# Mutating an antibody Fv against a DUF86 domain-containing protein

The target was a DUF86 domain-containing protein from Actinomycetota.

Target sequence: MTASRDDRLRRRLRDLQRFADDAAYTVELGAAAYLEDSSYGRVLRNNGRHIVVQVATVVEKLPPEFKAEYPDVDWVAIGRMRNLIAHHYDNVDDRLVFAALQRRIPALIERLFRDNGAS

Starting Fv, numbered sequentially along each chain: VH: QVQLVQSGAEVKKPGASVKVSCKASGYTYIRQGFNWVRQAPGQGLEWMGWIAPRIGTADYAQKVQGRVTMTADTSTSTAYMDLRSLRSDDTAVYYCARAPRYYLFGPLEVWGQGTTVTVSS VL: DIVMTQTPLSLSVTPGQPASISCKSSQSFENDFVGIMVYWYLQKPGQPPQLLIYEASNRASGVPDRFSGSGSGTDFTLKISRVEAEDVGIYYCMQDLVIPATFGQGTKVEIK

Folding the sequences together gives this model.
């Protein structure tokens, strides 16, 4: 049971790193492309929304005792982001989604992996 | 262990151009952006822009838009800031700075030593 | 552009006494999609700036625990619980929520 639980936690942390890499790549393409009124922009925005939802979904599955080790992380805000996107998809402000890719997601990953030595 | 080493001081006349280099040494991550911040004598800090080294995407502060080009060479881990049509009010120390691995900009953890650019007629 | 306003602009402190620096923004930084994108830097005499606090309240690596940041909305504070001689310099707050990133005017801290 403990080994299985540790395996799930490690997989979820790896997933978060992968999503953070996807977020970084999306941000590298630039806000202008992301917000452009075009098919290219729409693909980027759908991708960005999906990344935020994926991060929040994995965060929701993290053990409460693990989250308690990081009281400075705003776990509640991360959950609210997912709910806003899922329930208000047509009304989501994509400038805020892009800001989450630039800020909230990198901040989370840097916090979680800084103390673990990134080994 | 990461260091940013900038090119040396420059003296220029109005209307000229200057190109400042910023070389990252130690462990670096290809996605980490380079930010440029300047400080005029006796003044505060002014953000100028950033460059995403992997793709080459850059954003510039409006005040320098049209006069500045920021580039990066990932094979040498070096960023460049080229400022054209220099004016006397471009006299400043120019810093490069980098955010942590997953940021392009944000918390500027590592700063170069600064490059003094003096523009005088 | 977001204007960051620091007070005081100059502060003279007896060694070992606390210091407090205020930074007010022209725009609020609270929403769920973006954390609090406010930062504090120290520029010691003759040196480049160094990061002290990120995201309003998190100490950067290697920063002594006598430094603390707090705040929300438009009001942010840097506190030094006991000022030491090595803390002399100019302190800047910064926001990077909106491009261009902007700094406060700076607060010069001296030992008296």
């Amino acid at each position: 049971m403990t080994a299985s639980r540790d395996d799930r936690l490690r997989r979820r942390l790896r997933d978060l790193q992968r999503f953070a890499d996807d977020a970084a790549y999306t941000v590298e393409l630039g806000a202008a492309a992301y917000l452009e009124d075009s098919s290219y922009g729409r693909v980027l925005r759908n991708n960005g929304r999906h990344i935020v939802v994926q991060v929040a979904t994995v965060v929701e599955k993290l053990p409460p005792e693990f989250k308690a080790e990081y009281p400075d992380v705003d776990w509640v805000a991360i959950g609210r982001m997912r709910n806003l996107i899922a329930h208000h998809y047509d009304n989501v402000d994509d400038r805020l989604v892009f800001a989450a890719l630039q800020r909230r997601i990198p901040a989370l990953i840097e916090r979680l992996f800084r103390d673990n030595g990134a080994s | 262990q990461v260091q940013l080493v900038q090119s040396g001081a420059e003296v220029k006349k109005p209307g000229a151009s200057v190109k400042v280099s910023c070389k990252a040494s130690g462990y670096t991550y290809i996605r980490q952006g380079f930010n440029w911040v300047r400080q005029a004598p006796g003044q505060g800090l002014e953000w100028m822009g950033w460059i995403a080294p992997r793709i080459g995407t850059a954003d510039y502060a409006q005040k320098v838009q049209g006069r500045v080009t920021m580039t990066a060479d990932t094979s040498t881990s070096t960023a460049y800031m080229d400022l054209r049509s220099l004016r006397s009010d471009d006299t400043a120390v120019y810093y490069c700075a980098r955010a942590p691995r997953y940021y392009l900009f944000g918390p500027l953890e590592v700063w170069g030593q600064g490059t003094t650019v003096t523009v005088s007629s | 552009d977001i204007v960051m306003t620091q007070t005081p602009l100059s502060l003279s402190v007896t060694p070992g006494q606390p210091a407090s620096i205020s930074c007010k923004s022209s725009q609020s930084f609270e929403n769920d999609f973006v954390g609090i994108m406010v930062y504090w830097y120290l520029q010691k005499p003759g040196q480049p700036p160094q990061l002290l606090i990120y995201e309003a309240s998190n100490r950067a690596s290697g920063v002594p625990d006598r430094f603390s940041g707090s705040g929300s909305g438009t009001d942010f504070t840097l506190k030094i619980s006991r000022v030491e001689a090595e803390d002399v310099g100019i302190y800047y707050c910064m926001q990077d929520l909106v491009i261009p990133a902007t700094f406060g005017q700076g607060t010069k801290v001296e030992i008296k």

All structures and changes in binding were computed predictions, and none was checked by experiment.

1. The first mutant combined VH I55F and T57S in CDR-H2. I55 had rested against target Y25, E28 and L29, while T57 had hydrogen-bonded to the backbone of target E28. The predicted effect of the pair was stronger binding than that of the starting Fv. F55 and S57 kept the same partners. Elsewhere, VH R101 gained a salt bridge with target D21, and the VL N31 backbone gained a hydrogen bond to target R104. The aromatic ring may have covered its patch more fully while serine preserved the hydroxyl, but neither mutation was tried alone. This mutant became the current lead.

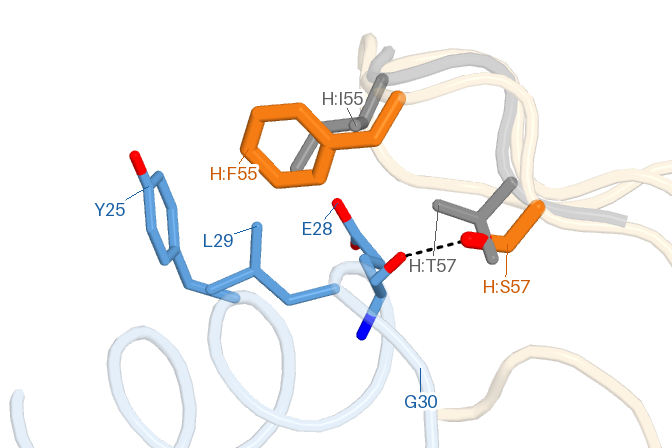
VH I55F and T57S beside target Y25, E28, L29 and G30, with old side chains in gray, new ones in orange and target residues in blue. In every panel, a dashed line is a polar contact in that particular model; the description keeps to bonds found in a majority of the models.

2. VH A52S was tried with VL D32E and G35Q. A52 had touched target E28, and G35 had grazed target R104. D32 had lain against target A77 and R80, forming a salt bridge with R80 and a hydrogen bond from its own backbone to R104. This mutant was predicted to underperform the current lead and was dropped. S52 hydrogen-bonded to target E28, E32 kept the old contacts and reached target L84, and Q35 bonded to the backbone of target R103 and R104. The added contacts did not explain the loss, though new hydrogen bonds do not always repay the cost of removing polar groups from water.

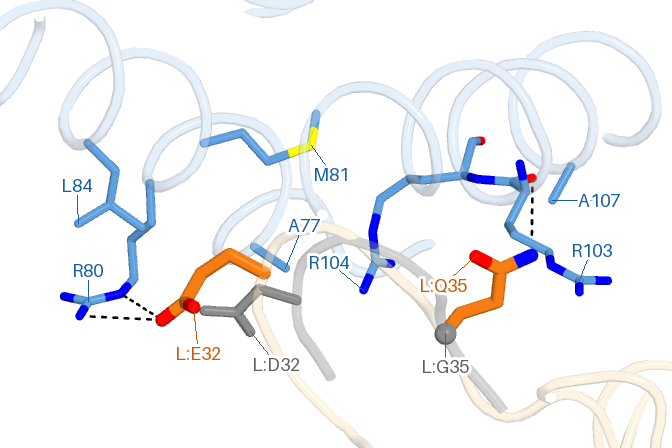
VL D32E and G35Q with target A77, R80, L84, R103 and R104.

3. VL D32F replaced the CDR-L1 aspartate that had paired with target R80. With this mutation, the modelled binding was looser, so D32 stayed. F32 touched target A77 and L84 and kept its backbone bond to R104, but the salt bridge was gone. Links from VH R31 to target D21, VL N31 to target R104 and VL Y54 to target R114 also disappeared. Nonpolar contact was probably a poor substitute for a charge pair here.

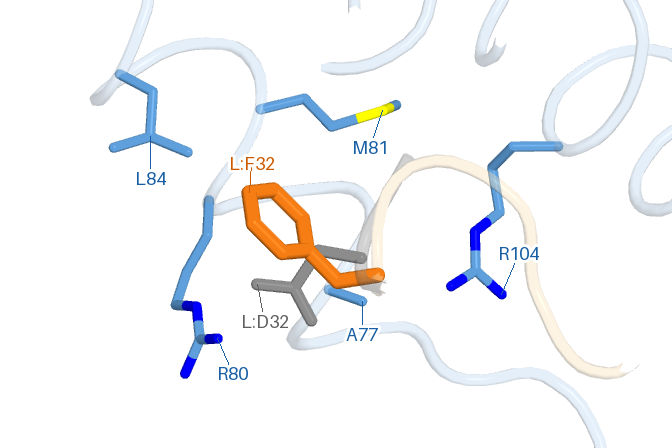
VL D32F among target A77, R80, M81, L84 and R104.

4. VH L104F enlarged a CDR-H3 residue that had leaned on target V27 and E28. The expected effect was binding neither appreciably stronger nor weaker, and the current lead was unchanged. The ring additionally reached target A24, but VH R101 lost its salt bridge with target D21 and VH Y103 lost contact with target P106. The gain and the losses may have cancelled.

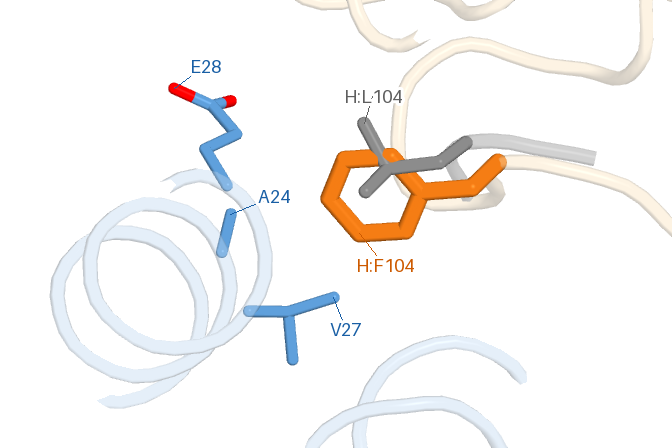
VH L104F next to target A24, V27 and E28.

5. VL N31F changed a CDR-L1 residue whose backbone had hydrogen-bonded to target R104. The mutant fell short of the current lead in predicted binding and was set aside. F31 met target L96 but gave up that bond, while VL D32 drew back from target A77 and R80, and VL V34 from target R103. Accommodating the bulky ring seemed to have unsettled its neighbours in the loop.

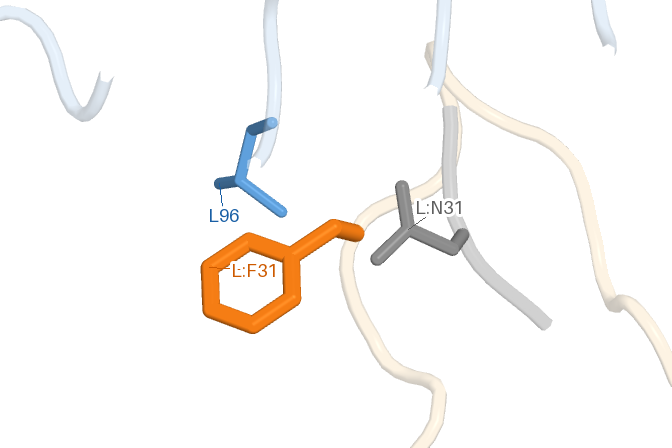
VL N31F beside target L96.

6. VH R54H was combined with VL N58K and L97W. R54 had lain against target Y25 and formed a salt bridge with E28. N58 had only skimmed target D72 and R114, as L97 had target R103. With these mutations, computed binding held about steady, and none was kept. H54 retained just a faint contact with target E28. However, K58 settled against target D72, the W97 backbone bonded to target R103, and VH Y29 gained a hydrogen bond to target D21. These additions may have offset the missing salt bridge.

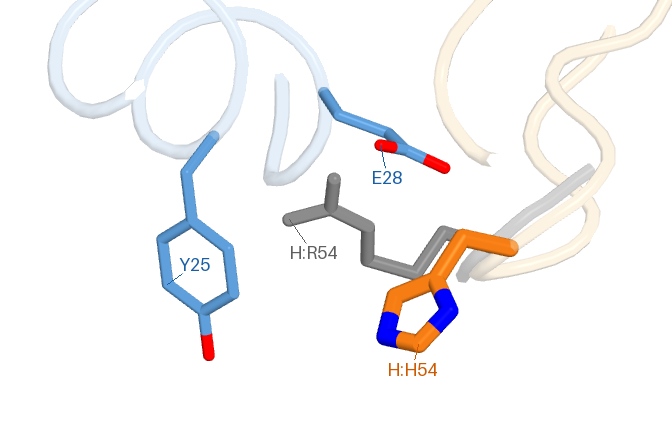
VH R54H with target Y25 and E28.

7. VL R59Y altered a CDR-L2 residue whose backbone had hydrogen-bonded to target R114. The prediction was essentially unchanged binding, so R59 remained. Y59 scarcely reached target R114, while VL F33 picked up a contact with target I85. The lost bond probably contributed little at this edge of the interface.

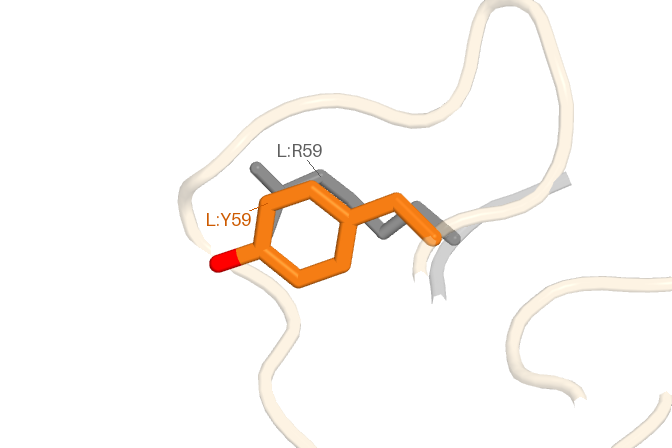
VL R59Y, with no target residue close enough to be drawn.

8. VH R101Y replaced a CDR-H3 arginine that had formed a salt bridge with target D21 and bonded through its backbone to target E110. The mutant was computed to bind less well than the current lead and was discarded. Y101 lay against target E110 and R114, and the Fv shifted on the target. VH S57 and D59 gained bonds to the backbone of target L29 and A31, respectively, but VH P100 and Y103 parted from target E110, and VH Y102 from target A20. Because mutant 4 had lost the same salt bridge without a net penalty, the wider disturbance of CDR-H3 was the likelier cause.

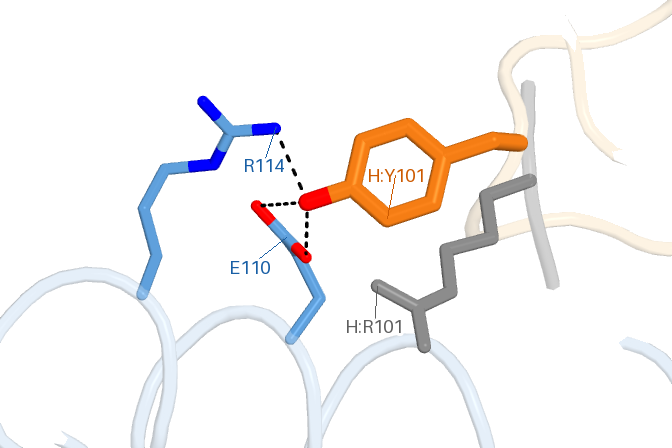
VH R101Y near target E110 and R114, with the old binder laid onto the new pose.

9. VL M37I put a branched side chain where methionine had rested on target R103. With this substitution, predicted binding stayed about level, and M37 was retained. I37 still touched target R103. VL F33 gained contacts with target I85 and V97, and VL V34 with target A99, while the links from VH R101 to target D21 and VL N31 to target R104 lapsed. Either nonpolar side chain apparently suited the arginine's hydrocarbon stem.

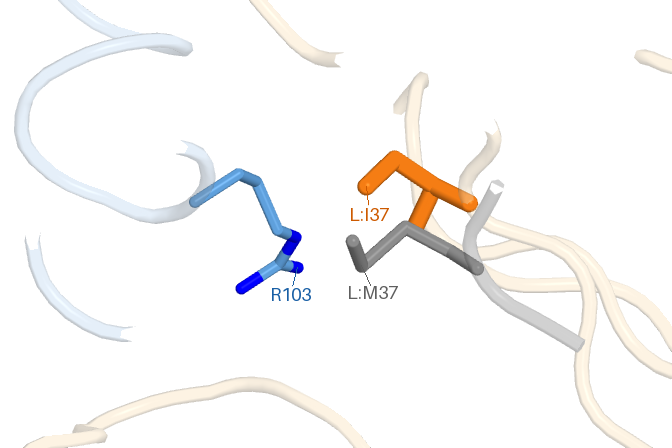
VL M37I beside target R103.

10. VL N31S, G35E and E55V were introduced together. The N31 backbone had bonded to target R104, while G35 and E55 had only brushed target R104 and A107, respectively. The expected effect was weaker binding, and the current lead stood. S31 preserved the bond, E35 formed a salt bridge with target R104, and V55 remained peripheral. VL V34 traded its contact with target R103 for a backbone bond to R104. The contacts offered no clear explanation. As in mutant 2, replacing G35 may have strained a loop that relied on glycine's flexibility, although neither mutant isolated that change.

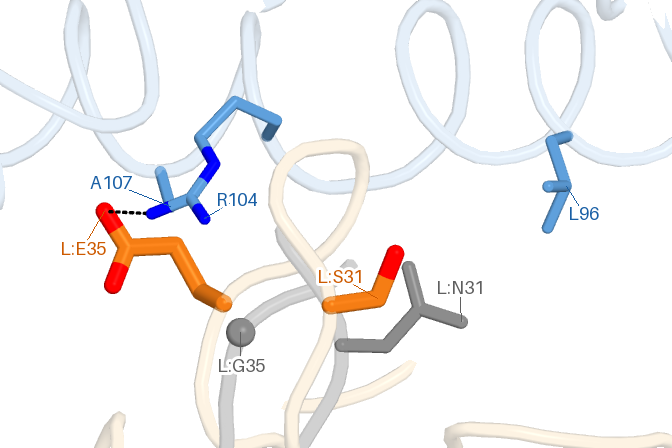
VL N31S and G35E with target L96, R104 and A107.

11. VH L104F was paired with VH P107S. L104 had touched target V27 and E28, whereas P107 had made no consistent target contact. The mutant was predicted to underperform the current lead by a wide margin and was rejected. It could not be placed reliably on the target, so its contacts were unknown. Since L104F alone had been neutral, suspicion fell on P107S. Proline restricts the backbone and may have held CDR-H3 in its binding shape.

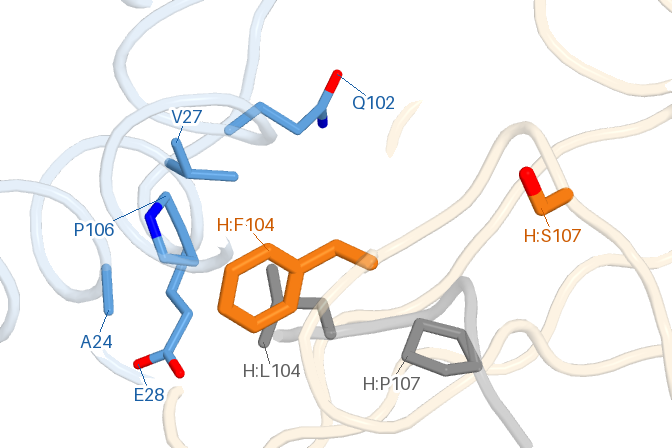
VH L104F and P107S with target A24, V27, E28, Q102 and P106.

12. VH L104F was next joined by VL I36T and I99L. L104 had sat against target V27 and E28, and neither isoleucine had engaged the target steadily. With this combination, modelled binding was tighter, and all three mutations entered the current lead. F104 again reached target A24, and VL Y39 gained a hydrogen bond to target R103. VH R101 lost its salt bridge with target D21, and VH Y102 left target A20 and P106. Given the neutral result for L104F alone, one or both VL mutations probably contributed, perhaps by adjusting how the VL loops sat around target R103.

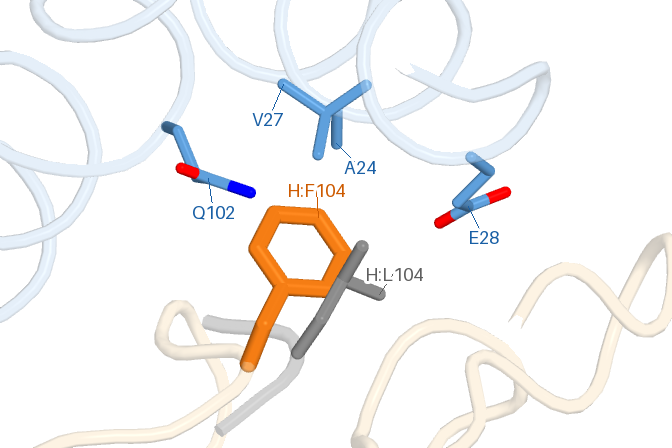
VH L104F with target A24, V27, E28 and Q102.

13. VH Y102E was combined with VL M37F and L97E. Y102 had lain against target I109 and E110, hydrogen-bonding to Q17 and, through its backbone, to E110. M37 had rested on target R103, which L97 had only grazed. The predicted effect was far weaker binding, and the mutations were not kept. No dependable model of the complex emerged, so contacts could not explain the result. Trading an aromatic ring for a negative charge beside target E110 was a plausible cause, but the VL mutations could also have been responsible.

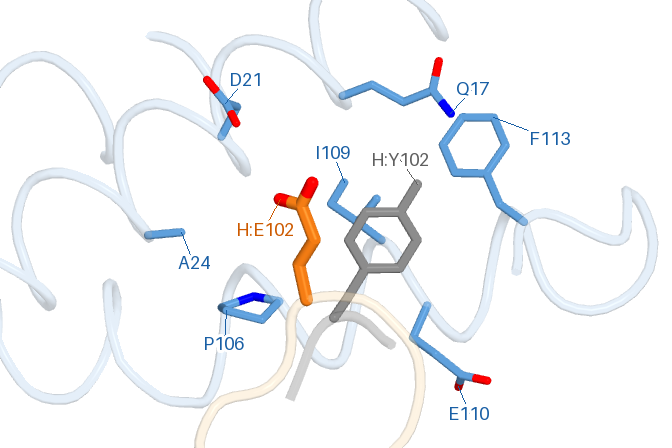
VH Y102E among target Q17, D21, I109, E110 and F113.

14. VH P100R changed a CDR-H3 proline that had touched target E110. The mutant was predicted to outbind the current lead and replaced it. R100 kept that contact and added a salt bridge with target E110. The charge pair apparently outweighed both the nearby positive charge of target R114 and the loss of the hydrogen bonds from VH Y102 to target Q17 and E110.

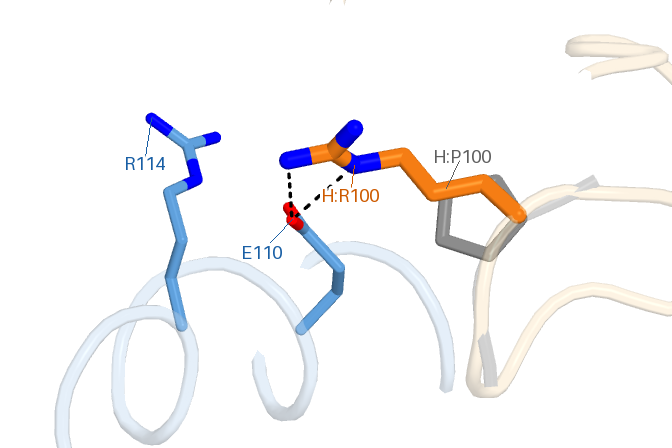
VH P100R beside target E110 and R114.

The best design overall was mutant 14, which carried VH I55F, T57S, P100R and L104F with VL I36T and I99L. Its predicted binding was far better than that of the starting Fv.

Final sequence: VH: QVQLVQSGAEVKKPGASVKVSCKASGYTYIRQGFNWVRQAPGQGLEWMGWIAPRFGSADYAQKVQGRVTMTADTSTSTAYMDLRSLRSDDTAVYYCARARRYYFFGPLEVWGQGTTVTVSS VL: DIVMTQTPLSLSVTPGQPASISCKSSQSFENDFVGTMVYWYLQKPGQPPQLLIYEASNRASGVPDRFSGSGSGTDFTLKISRVEAEDVGIYYCMQDLVLPATFGQGTKVEIK

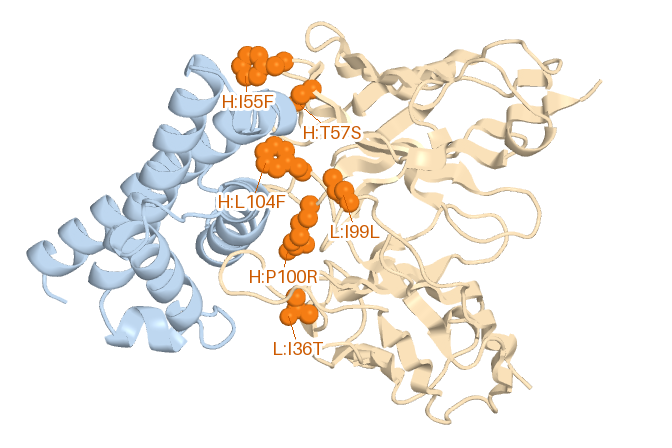
The whole final complex, with the target in pale blue, the binder in pale orange and side chains that differ from the start as orange spheres.

Against this target, the predictions favored aromatic side chains at VH 55 and 104 over the stretch from target A24 to L29, although each advanced only alongside other mutations. Target E28 was met by VH R31 and R54, and its backbone by a small hydroxyl side chain at VH 57. Around target E110, they favored arginine at VH 100, with R101 and the rings of Y102 and Y103 retained.

In VL, the favored design kept aspartate at position 32 for target R80 and phenylalanine at 33 for the hydrophobic patch of target M81, L84, L96 and A100. It surrounded target R103 with nonpolar side chains at VL 34 and 37, a hydrogen bond from VL Y39 and the negative charge of VL D96. The predictions argued against phenylalanine at VL 31 or 32 and tyrosine at VH 101. Less directly, they also disfavored replacing VL G35 or VH P107, or placing an acid at VH 102.